# Designing a minibinder against quinolinate synthase

Our target is bacterial quinolinate synthase: MLDLFENQNQQNDENNGSHKPIISEEELSDADVLVELKKIKEELKDQVVVLGHHYQQDDVISFADIIGDSLQLAREAANLDKPFIIFCGVHFMAETTDMLTKAHQKVILPDLRAGCSMADMAKRSEIDKAWAFMQKSTKEKIIPVTYINCAATLKAFVGDNDGSICTSSNAEKIIKWALDQGEKLLFFPDQHLGRNTCFKMGIPLSDMVVYNPNMLNGGLTAAQIDKSKVILWYGFCSVHQGFTLDQVHATKKKDPTMTVIVHPECNFEVTQAADDNGSTSYIIEKIAKSPAGSKFAVGTEINLVNRLAQEFLDKTIVSLSPYQCLCTTMYRVRPRWLLASFRAIKDNKPINIITVPEDIARSSIKALNRMLDIK

We start from this minibinder: MKKKERFLKIEDVENFLRELEDITEYFEEEIKKAIKKGDEEELEKALKSFIWNVKQAYKNFLMRI

Predicted starting complex, target first:
């Protein structure tokens, strides 16, 4: 694991030991990276805005001008007026930011390897193949809905096929709209948000099927497709997959006054056993508005949980898991790469620019606008 | 129902190995922090979390292929 993906730091190049010209960001100490970041962000404040997702590590999020979840950052992107937007998050979020900003604005992702394993579980070619099979399997109208955590090409797909995008905040509203437009729902890239939301709306599990693109025809027959109300893509979030029903039970047994709150990307059994569920913004707000002395076991990514525990010292906030559940792709965005992004802008040679092709962007924006228009 | 025949993709292996590298780097720093504090409980938690995340990465890799 070490040599295949090794990124070696170079030895510092010291001439006289006490004073040096600009040193590459790979050679700086972690402390010196933060010092240089403070300087360059202030220097470039009229040119650069920094967006940060809640799952970002503290040393990155402290440099964000705007902090939020996927929906909040998408809405804020439309109002940005600076020529450079550094997006501290994952690739699909930077794509959405590019599509919502003006043509002259540049969206920069500090590490191009900051993907999303869940988003990658639904590829456009796989969706196209599944769609063709589903169209042949039933005469009923299928409305595609994608979770916003997907590639722009999948946003374009739902835009071109009378579908919409959802977030964990508005999933119930968007799914209700979809089932008013057609008889069947196709939900991707994950199964858990779709299943949890549809069940909350009164749709029984027996009316739902899971399409797995690693199996012939998704592992489904035409009759199973035709009988179903909801077709769920097989995908999952690697972080939220790590929370278990045993953890919920153990937590409530140990302290019955503990409120268990989880993200709806958790599996069905966990979400049903929890006291509450909602988006990262919902979880933050619920905790912030609670009385002093309130106790929460939180089923989401460890950087957010730890930040909440540090921010609300009047409360008890712990992870639902006895282990730290890390989002590795969010963690790839490091202060060092943020510094590299700023320095490249200062040198008039910006790097890691995220650009969505215009035809994909047009169809994707159609879907985004449809989502925003649904009350 | 017949499973789709396929080869193990090099990209899936590379992504898994990169995930292990990220886990190692994160928990190396957590372990260093616990050692500096002299906090044996935090050290044990960091070590157990490292092992658990490695196992989860392996499990998730198998679920994808």
């Amino acid at each position: 694991m070490l040599d295949l993906f090794e990124n070696q730091n170079q030895q510092n190049d010291e001439n006289n030991g006490s004073h040096k010209p600009i040193i590459s960001e790979e050679e700086l100490s972690d402390a010196d990276v933060l010092v240089e970041l403070k300087k360059i962000k202030e220097e470039l404040k009229d040119q650069v805005v920094v967006l940060g997702h809640h799952y970002q590590q503290d040393d990155v999020i402290s440099f964000a001008d705007i902090i939020g979840d996927s929906l909040q950052l998408a809405r804020e992107a439309a109002n940005l007026d600076k020529p450079f937007i550094i997006f501290c998050g994952v690739h699909f979020m930077a794509e959405t930011t590019d599509m919502l900003t003006k043509a002259h604005q540049k969206v920069i992702l500090p590490d191009l390897r900051a993907g999303c394993s869940m988003a990658d579980m639904a590829k456009r070619s796989e969706i196209d193949k599944a769609w063709a099979f589903m169209q042949k399997s039933t005469k009923e109208k299928i409305i595609p809905v994608t979770y916003i955590n997907c590639a722009a090409t999948l946003k374009a797909f739902v835009g071109d096929n009378d579908g919409s995008i959802c977030t964990s905040s508005n999933a119930e509203k968007i799914i209700k709209w979809a089932l008013d437009q057609g008889e069947k729902l196709l939900f991707f890239p994950d199964q858990h948000l779709g299943r949890n939301t549809c069940f909350k709306m009164g749709i029984p599990l027996s009316d739902m099927v899971v399409y797995n693109p690693n199996m012939l025809n998704g592992g489904l027959t035409a009759a199973q497709i035709d009988k179903s109300k909801v077709i769920l893509w097989y995908g999952f979030c690697s972080v939220h997959q790590g929370f278990t029903l045993d953890q919920v039970h153990a937590t409530k047994k140990k302290d019955p006054t503990m409120t268990v709150i989880v993200h709806p990307e958790c599996n069905f059994e966990v979400t049903q056993a929890a006291d509450d569920n909602g988006s990262t913004s919902y979880i933050i707000e619920k905790i912030a508005k609670s009385p002093a002395g309130s106790k929460f076991a939180v089923g989401t990514e460890i950087n957010l949980v730890n930040r909440l525990a540090q921010e609300f010292l009047d409360k008890t906030i712990v992870s639902l898991s006895p282990y730290q559940c890390l989002c590795t792709t969010m963690y790839r965005v490091r202060p060092r790469w943020l510094l590299a992004s700023f320095r490249a802008i200062k040198d008039n040679k910006p790097i890691n620019i995220i650009t969505v092709p215009e035809d994909i962007a047009r169809s994707s924006i159609k879907a985004l606008n449809r989502m925003l228009d649904i009350k | 129902m017949k499973k789709k025949e396929r080869f193990l993709k090099i990209e899936d292996v590379e992504n898994f190995l990169r995930e292990l590298e990220d886990i190692t780097e994160y928990f190396e720093e957590e372990i260093k922090k616990a050692i500096k504090k002299g906090d044996e409980e935090e050290l044990e938690k960091a070590l157990k979390s490292f092992i658990w995340n490695v196992k989860q990465a392996y499990k998730n890799f198998l679920m994808r292929i």

Every structure and binding outcome here is a computational prediction, and none has been measured.

## E19L and K48E

We begin with E19L and K48E, and predicted binding is reduced. Binder E19, in the first helix, packs against target T328, and K48, in the second, against target Y323. Their replacements only graze those residues. The binder also shifts, loosening M1 and K4 while making new contacts through R6 and F7. We keep the starting design.

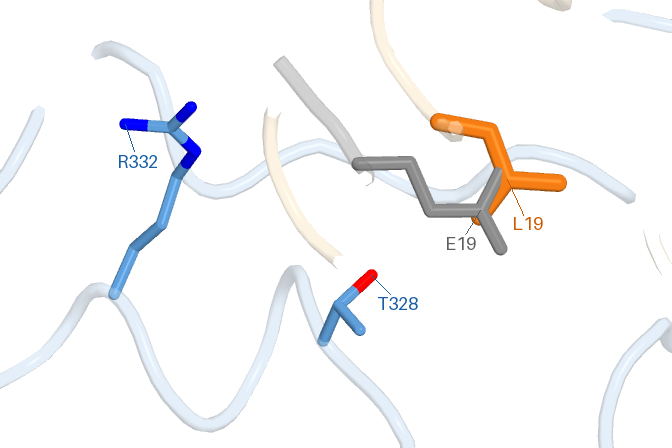
E19L near target T328 and R332, with the old side chain gray, the new one orange and target residues blue. Here and below, any dashes link polar atoms that lie close in one sampled model; a bond that most other predictions lack is treated as absent in the text.

## K4I and D22S

With K4I and D22S, predicted binding is improved. In the binder's N-terminal loop, I4 loses lysine's hydrogen bond to target P213 but extends its packing from N214 and M215 to L216, plausibly a good setting for a hydrophobic side chain. S22 trades a salt bridge with target R332 for a hydrogen bond to the T328 backbone, and binder E21 takes over the bridge. We can't divide the credit, and both substitutions enter the best design so far.

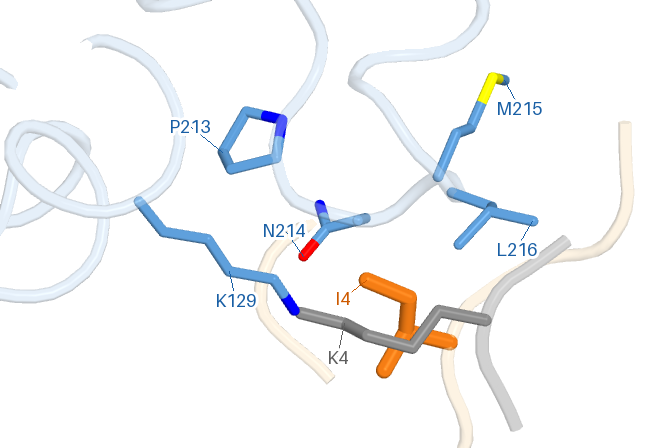
K4I beside target P213, N214, M215 and L216.

## M63Y

M63Y, on its own, improves predicted binding. Near the end of the second helix, methionine packs against target F236, while tyrosine reaches both F236 and Y234. A broad ring probably covers this aromatic patch more fully. We carry Y63 forward.

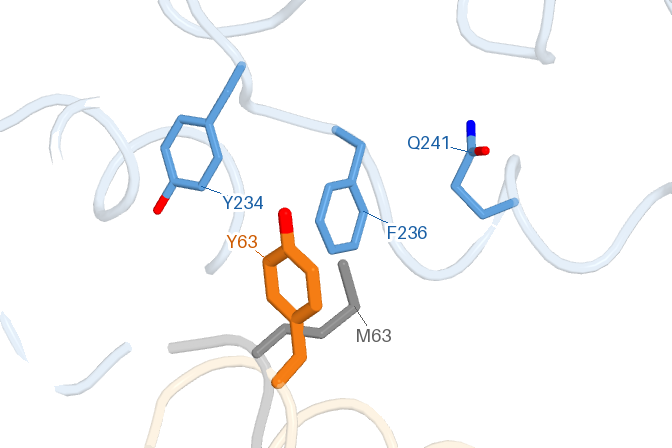
M63Y with target Y234, F236 and Q241.

## E29Y, W52H and N60D

Combining E29Y, W52H and N60D leaves predicted binding essentially unchanged. Y29 removes a negative charge near target D30 but finds no stable partner. D60 hydrogen-bonds to target S117 and S238, where asparagine made only light contacts. The smaller H52, however, keeps only target Y323, losing tryptophan's packing on G242 and C325. Gains and losses may cancel, and we adopt none of these.

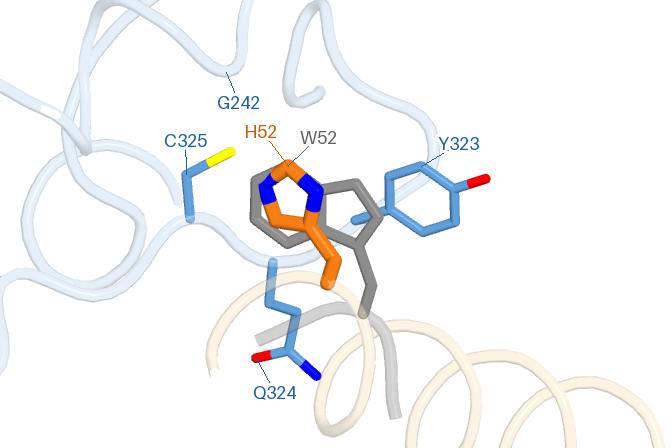
W52H among target G242, Y323, Q324 and C325.

## Y63W

For Y63W, predicted binding stays about the same. Tryptophan retains target Y234 and F236 and adds M121. Either ring seems to serve this patch, with no evident reward for extra bulk, so tyrosine stays.

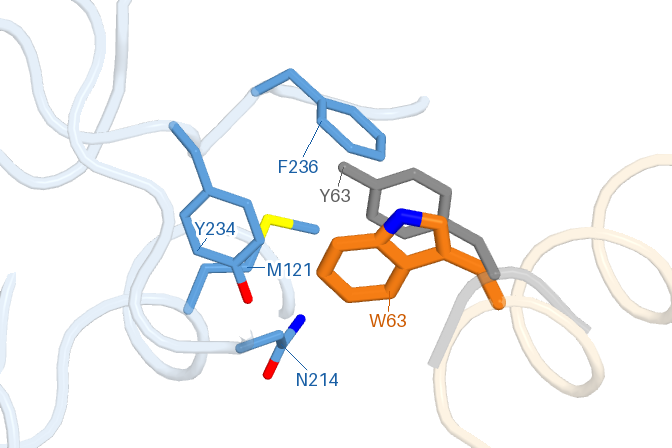
Y63W with target M121, N214, Y234 and F236.

## E11L, I23F and S49W

The mutant with E11L, I23F and S49W shows sharply reduced predicted binding. Position 11 has no lasting target contact either way. F23 adds target L326 to isoleucine's contact with T328. W49 swaps serine's hydrogen bond to the target Q324 backbone for one to P322. The binder moves, and its N-terminal loop loses backbone hydrogen bonds to target N214 and L216. Perhaps the large rings fit only by displacing the binder. We discard all three.

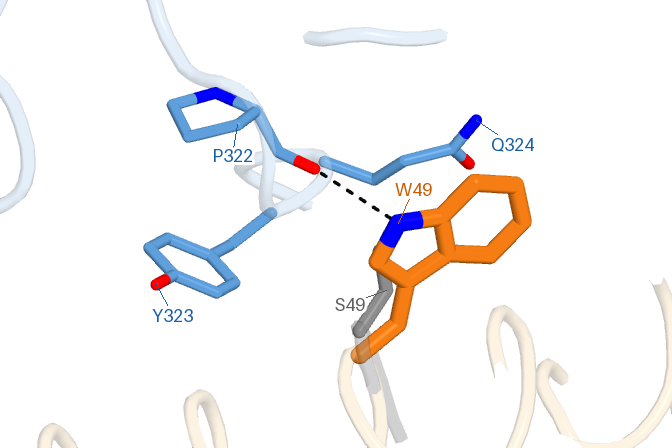
S49W beside target P322, Y323 and Q324.

## E21Y and E25W

E21Y with E25W makes little difference to predicted binding. These first-helix glutamates form salt bridges with target R332 and R334, respectively. In their place, Y21 packs on target F5, and W25 on Y331 and R334. Aromatic packing may compensate for the lost charge pairs, but we keep the glutamates.

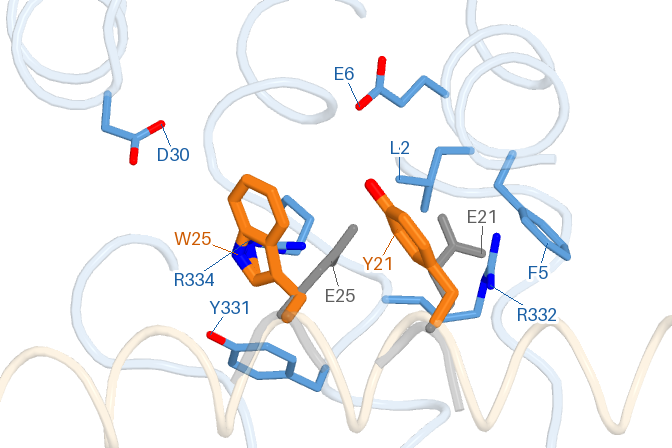
E21Y and E25W near target F5, Y331, R332 and R334.

## S22D and K48E

When we make S22D and K48E, predicted binding is reduced. D22 recovers its salt bridge with target R332, but the hydrogen bond to the T328 backbone goes, as does binder E21's bridge. E48 actually packs more closely on target Y323 than lysine does. Both mutants carrying K48E fare worse, yet the contacts offer no shared explanation, and it is never alone. S22 and K48 remain.

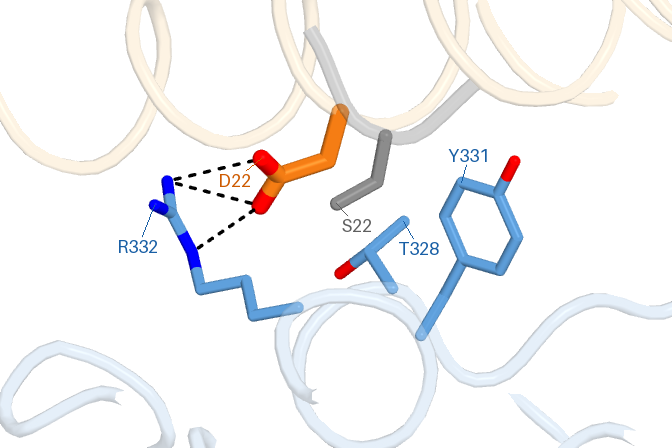
S22D with target T328, Y331 and R332.

## Y26F, E29K and K45L

Predicted binding is roughly unchanged by Y26F, E29K and K45L. F26 loses the hydrogen bond to target Q324 but preserves packing on I302, L326 and Y331. K29 removes the like-charge pairing with target D30, though it only brushes that residue. L45 settles against target Q324, which lysine hardly reaches. The best design so far stands.

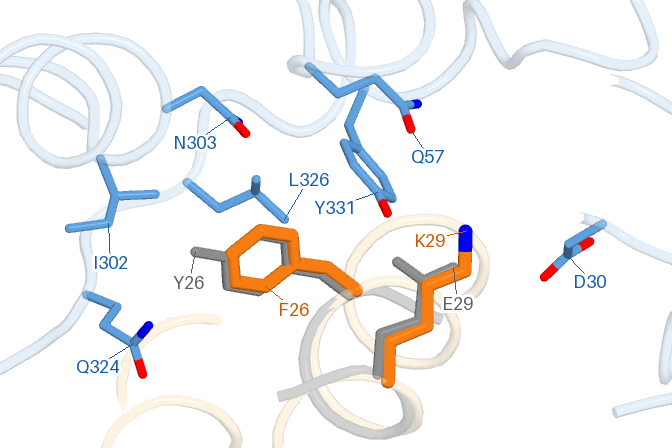
Y26F and E29K near target D30, I302, Q324, L326 and Y331.

## K48P, S49Q and R64K

Together, K48P, S49Q and R64K reduce predicted binding. P48, like lysine, just skims target Y323. Q49 keeps the hydrogen bond to the target Q324 backbone and adds one to P322, but loses packing on Q324. K64 exchanges faint contacts with target S117 and M121 for one with N214. These changes don't clearly explain the loss, although proline may strain the second helix. We keep none of them.

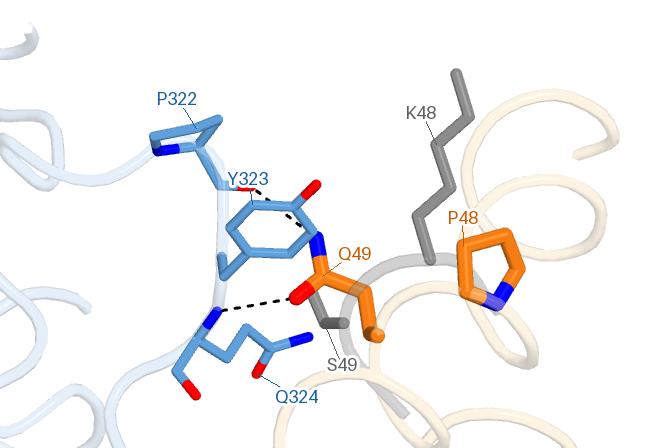
S49Q and K48P beside target P322, Y323 and Q324.

## E19D and Y26F

Pairing E19D with Y26F gives improved predicted binding. The shorter D19 still packs against target T328 and now hydrogen-bonds to it. F26 again gives up the bond to target Q324 while holding I302, L326 and Y331. Since Y26F also appears in a neutral mutant, it is tempting to credit D19, but the accompanying substitutions differ. Both join the best design so far.

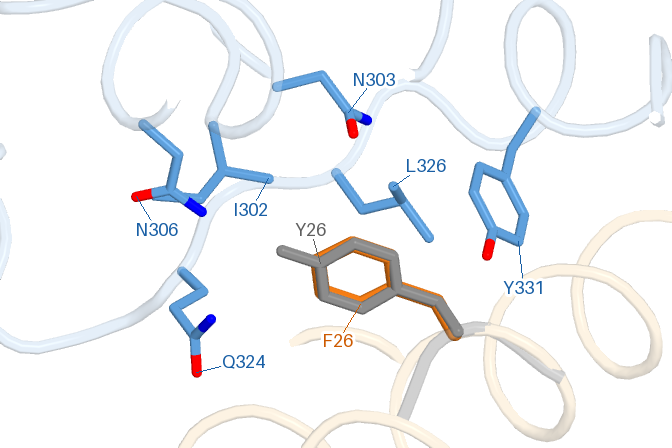
Y26F with target I302, Q324, L326 and Y331.

## K2Y and F26L

With K2Y and F26L, predicted binding is greatly reduced. Y2 preserves lysine's packing and backbone hydrogen bond with target L216. L26 keeps target L326 and Y331 but no longer reaches I302, and neighboring binder F27 loses target Q324. New polar contacts elsewhere don't make up the difference. Leucine may underfill this site, though we can't exclude a cost from K2Y. Neither is retained.

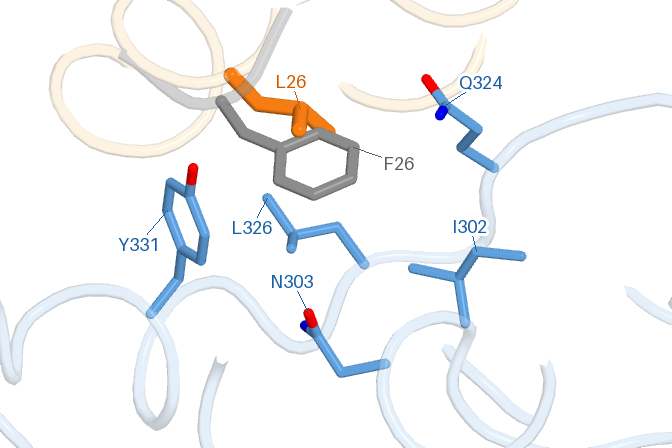
F26L among target I302, Q324, L326 and Y331.

## K3R, W52Y and R64F

K3R, W52Y and R64F bring an improvement in predicted binding. R3 packs on target M215 as lysine does. Y52 holds target Y323 and C325 but loses G242. In the best design so far, R64 hydrogen-bonds to the backbone of target D120 and M121 and forms a salt bridge with E126. F64 replaces these bonds with packing across S117, D120 and M121. A ring may suit that surface better than a flexible charged chain, but the gain belongs to the trio, and we take all three forward.

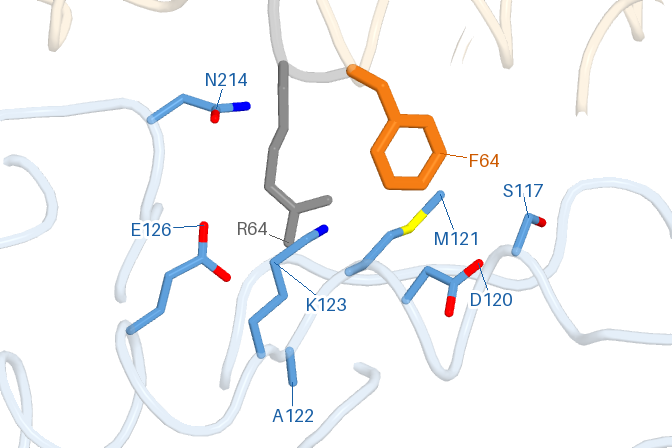
R64F near target S117, D120, M121, K123 and E126.

## F26M and N60A

For F26M with N60A, predicted binding is reduced. Methionine, like leucine, keeps target L326 and Y331 but misses I302. A60 cannot make asparagine's side-chain hydrogen bond to target S117. Binder E21, S22 and E25 also lose contacts with target R332. Either substitution could be responsible, so F26 and N60 stay.

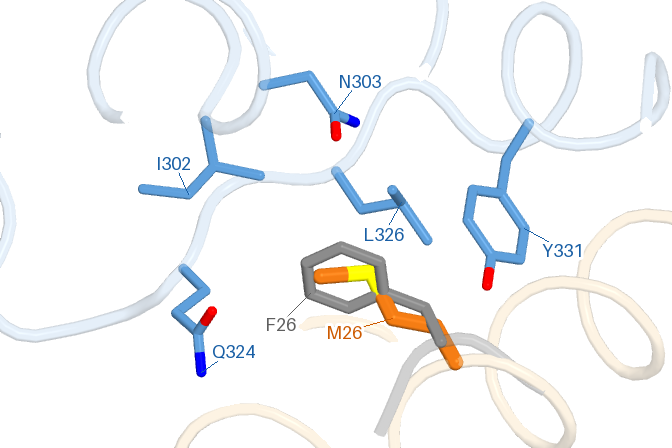
F26M with target I302, Q324, L326 and Y331.

## What this target wants from a binder

The best design overall carries K3R, K4I, E19D, D22S, Y26F, W52Y, M63Y and R64F. Its predicted binding is greatly improved over the start, and its interface is modelled with confidence.

Here is its sequence: MKRIERFLKIEDVENFLRDLESITEFFEEEIKKAIKKGDEEELEKALKSFIYNVKQAYKNFLYFI

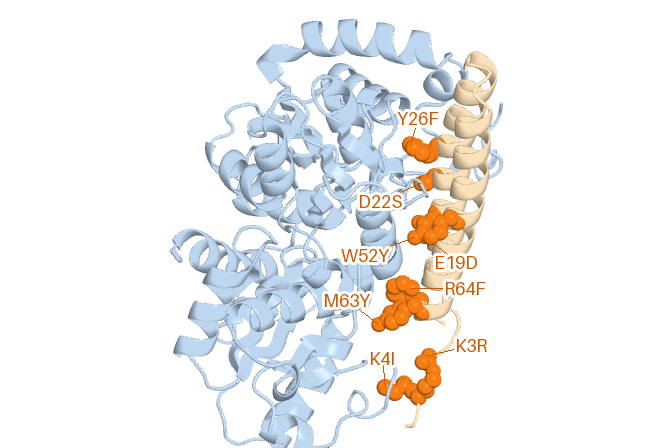
The final complex, with the target pale blue, the binder pale orange and side chains that differ from the start as orange spheres.

The predictions favor an N-terminal loop lying along target N214 to L216, held by backbone hydrogen bonds from binder positions 2 and 4, with hydrophobic isoleucine at 4.

On the first helix, they favor short polar side chains at 19 and 22, hydrogen-bonding to target T328, and an aromatic ring at 26 spanning target I302, L326 and Y331. Binder R18 bonds to the target R113 backbone. Glutamates at 21 and 25 pair with target R113, R332 and R334, although aromatics at those two positions do about as well.

On the second helix, they favor small S49 and polar N53 against the target backbone around Q324, a ring at 52 against target Y323 and C325, and N60 bonding to target S117. The clearest single lesson is an aromatic at 63, over target Y234 and F236, with F64 alongside on target M121.

The predictions argue against nonaromatic replacements at 26, bulky rings at 23 and 49 together, and glutamate or proline at 48. Each warning comes from combined substitutions, so the individual costs remain uncertain.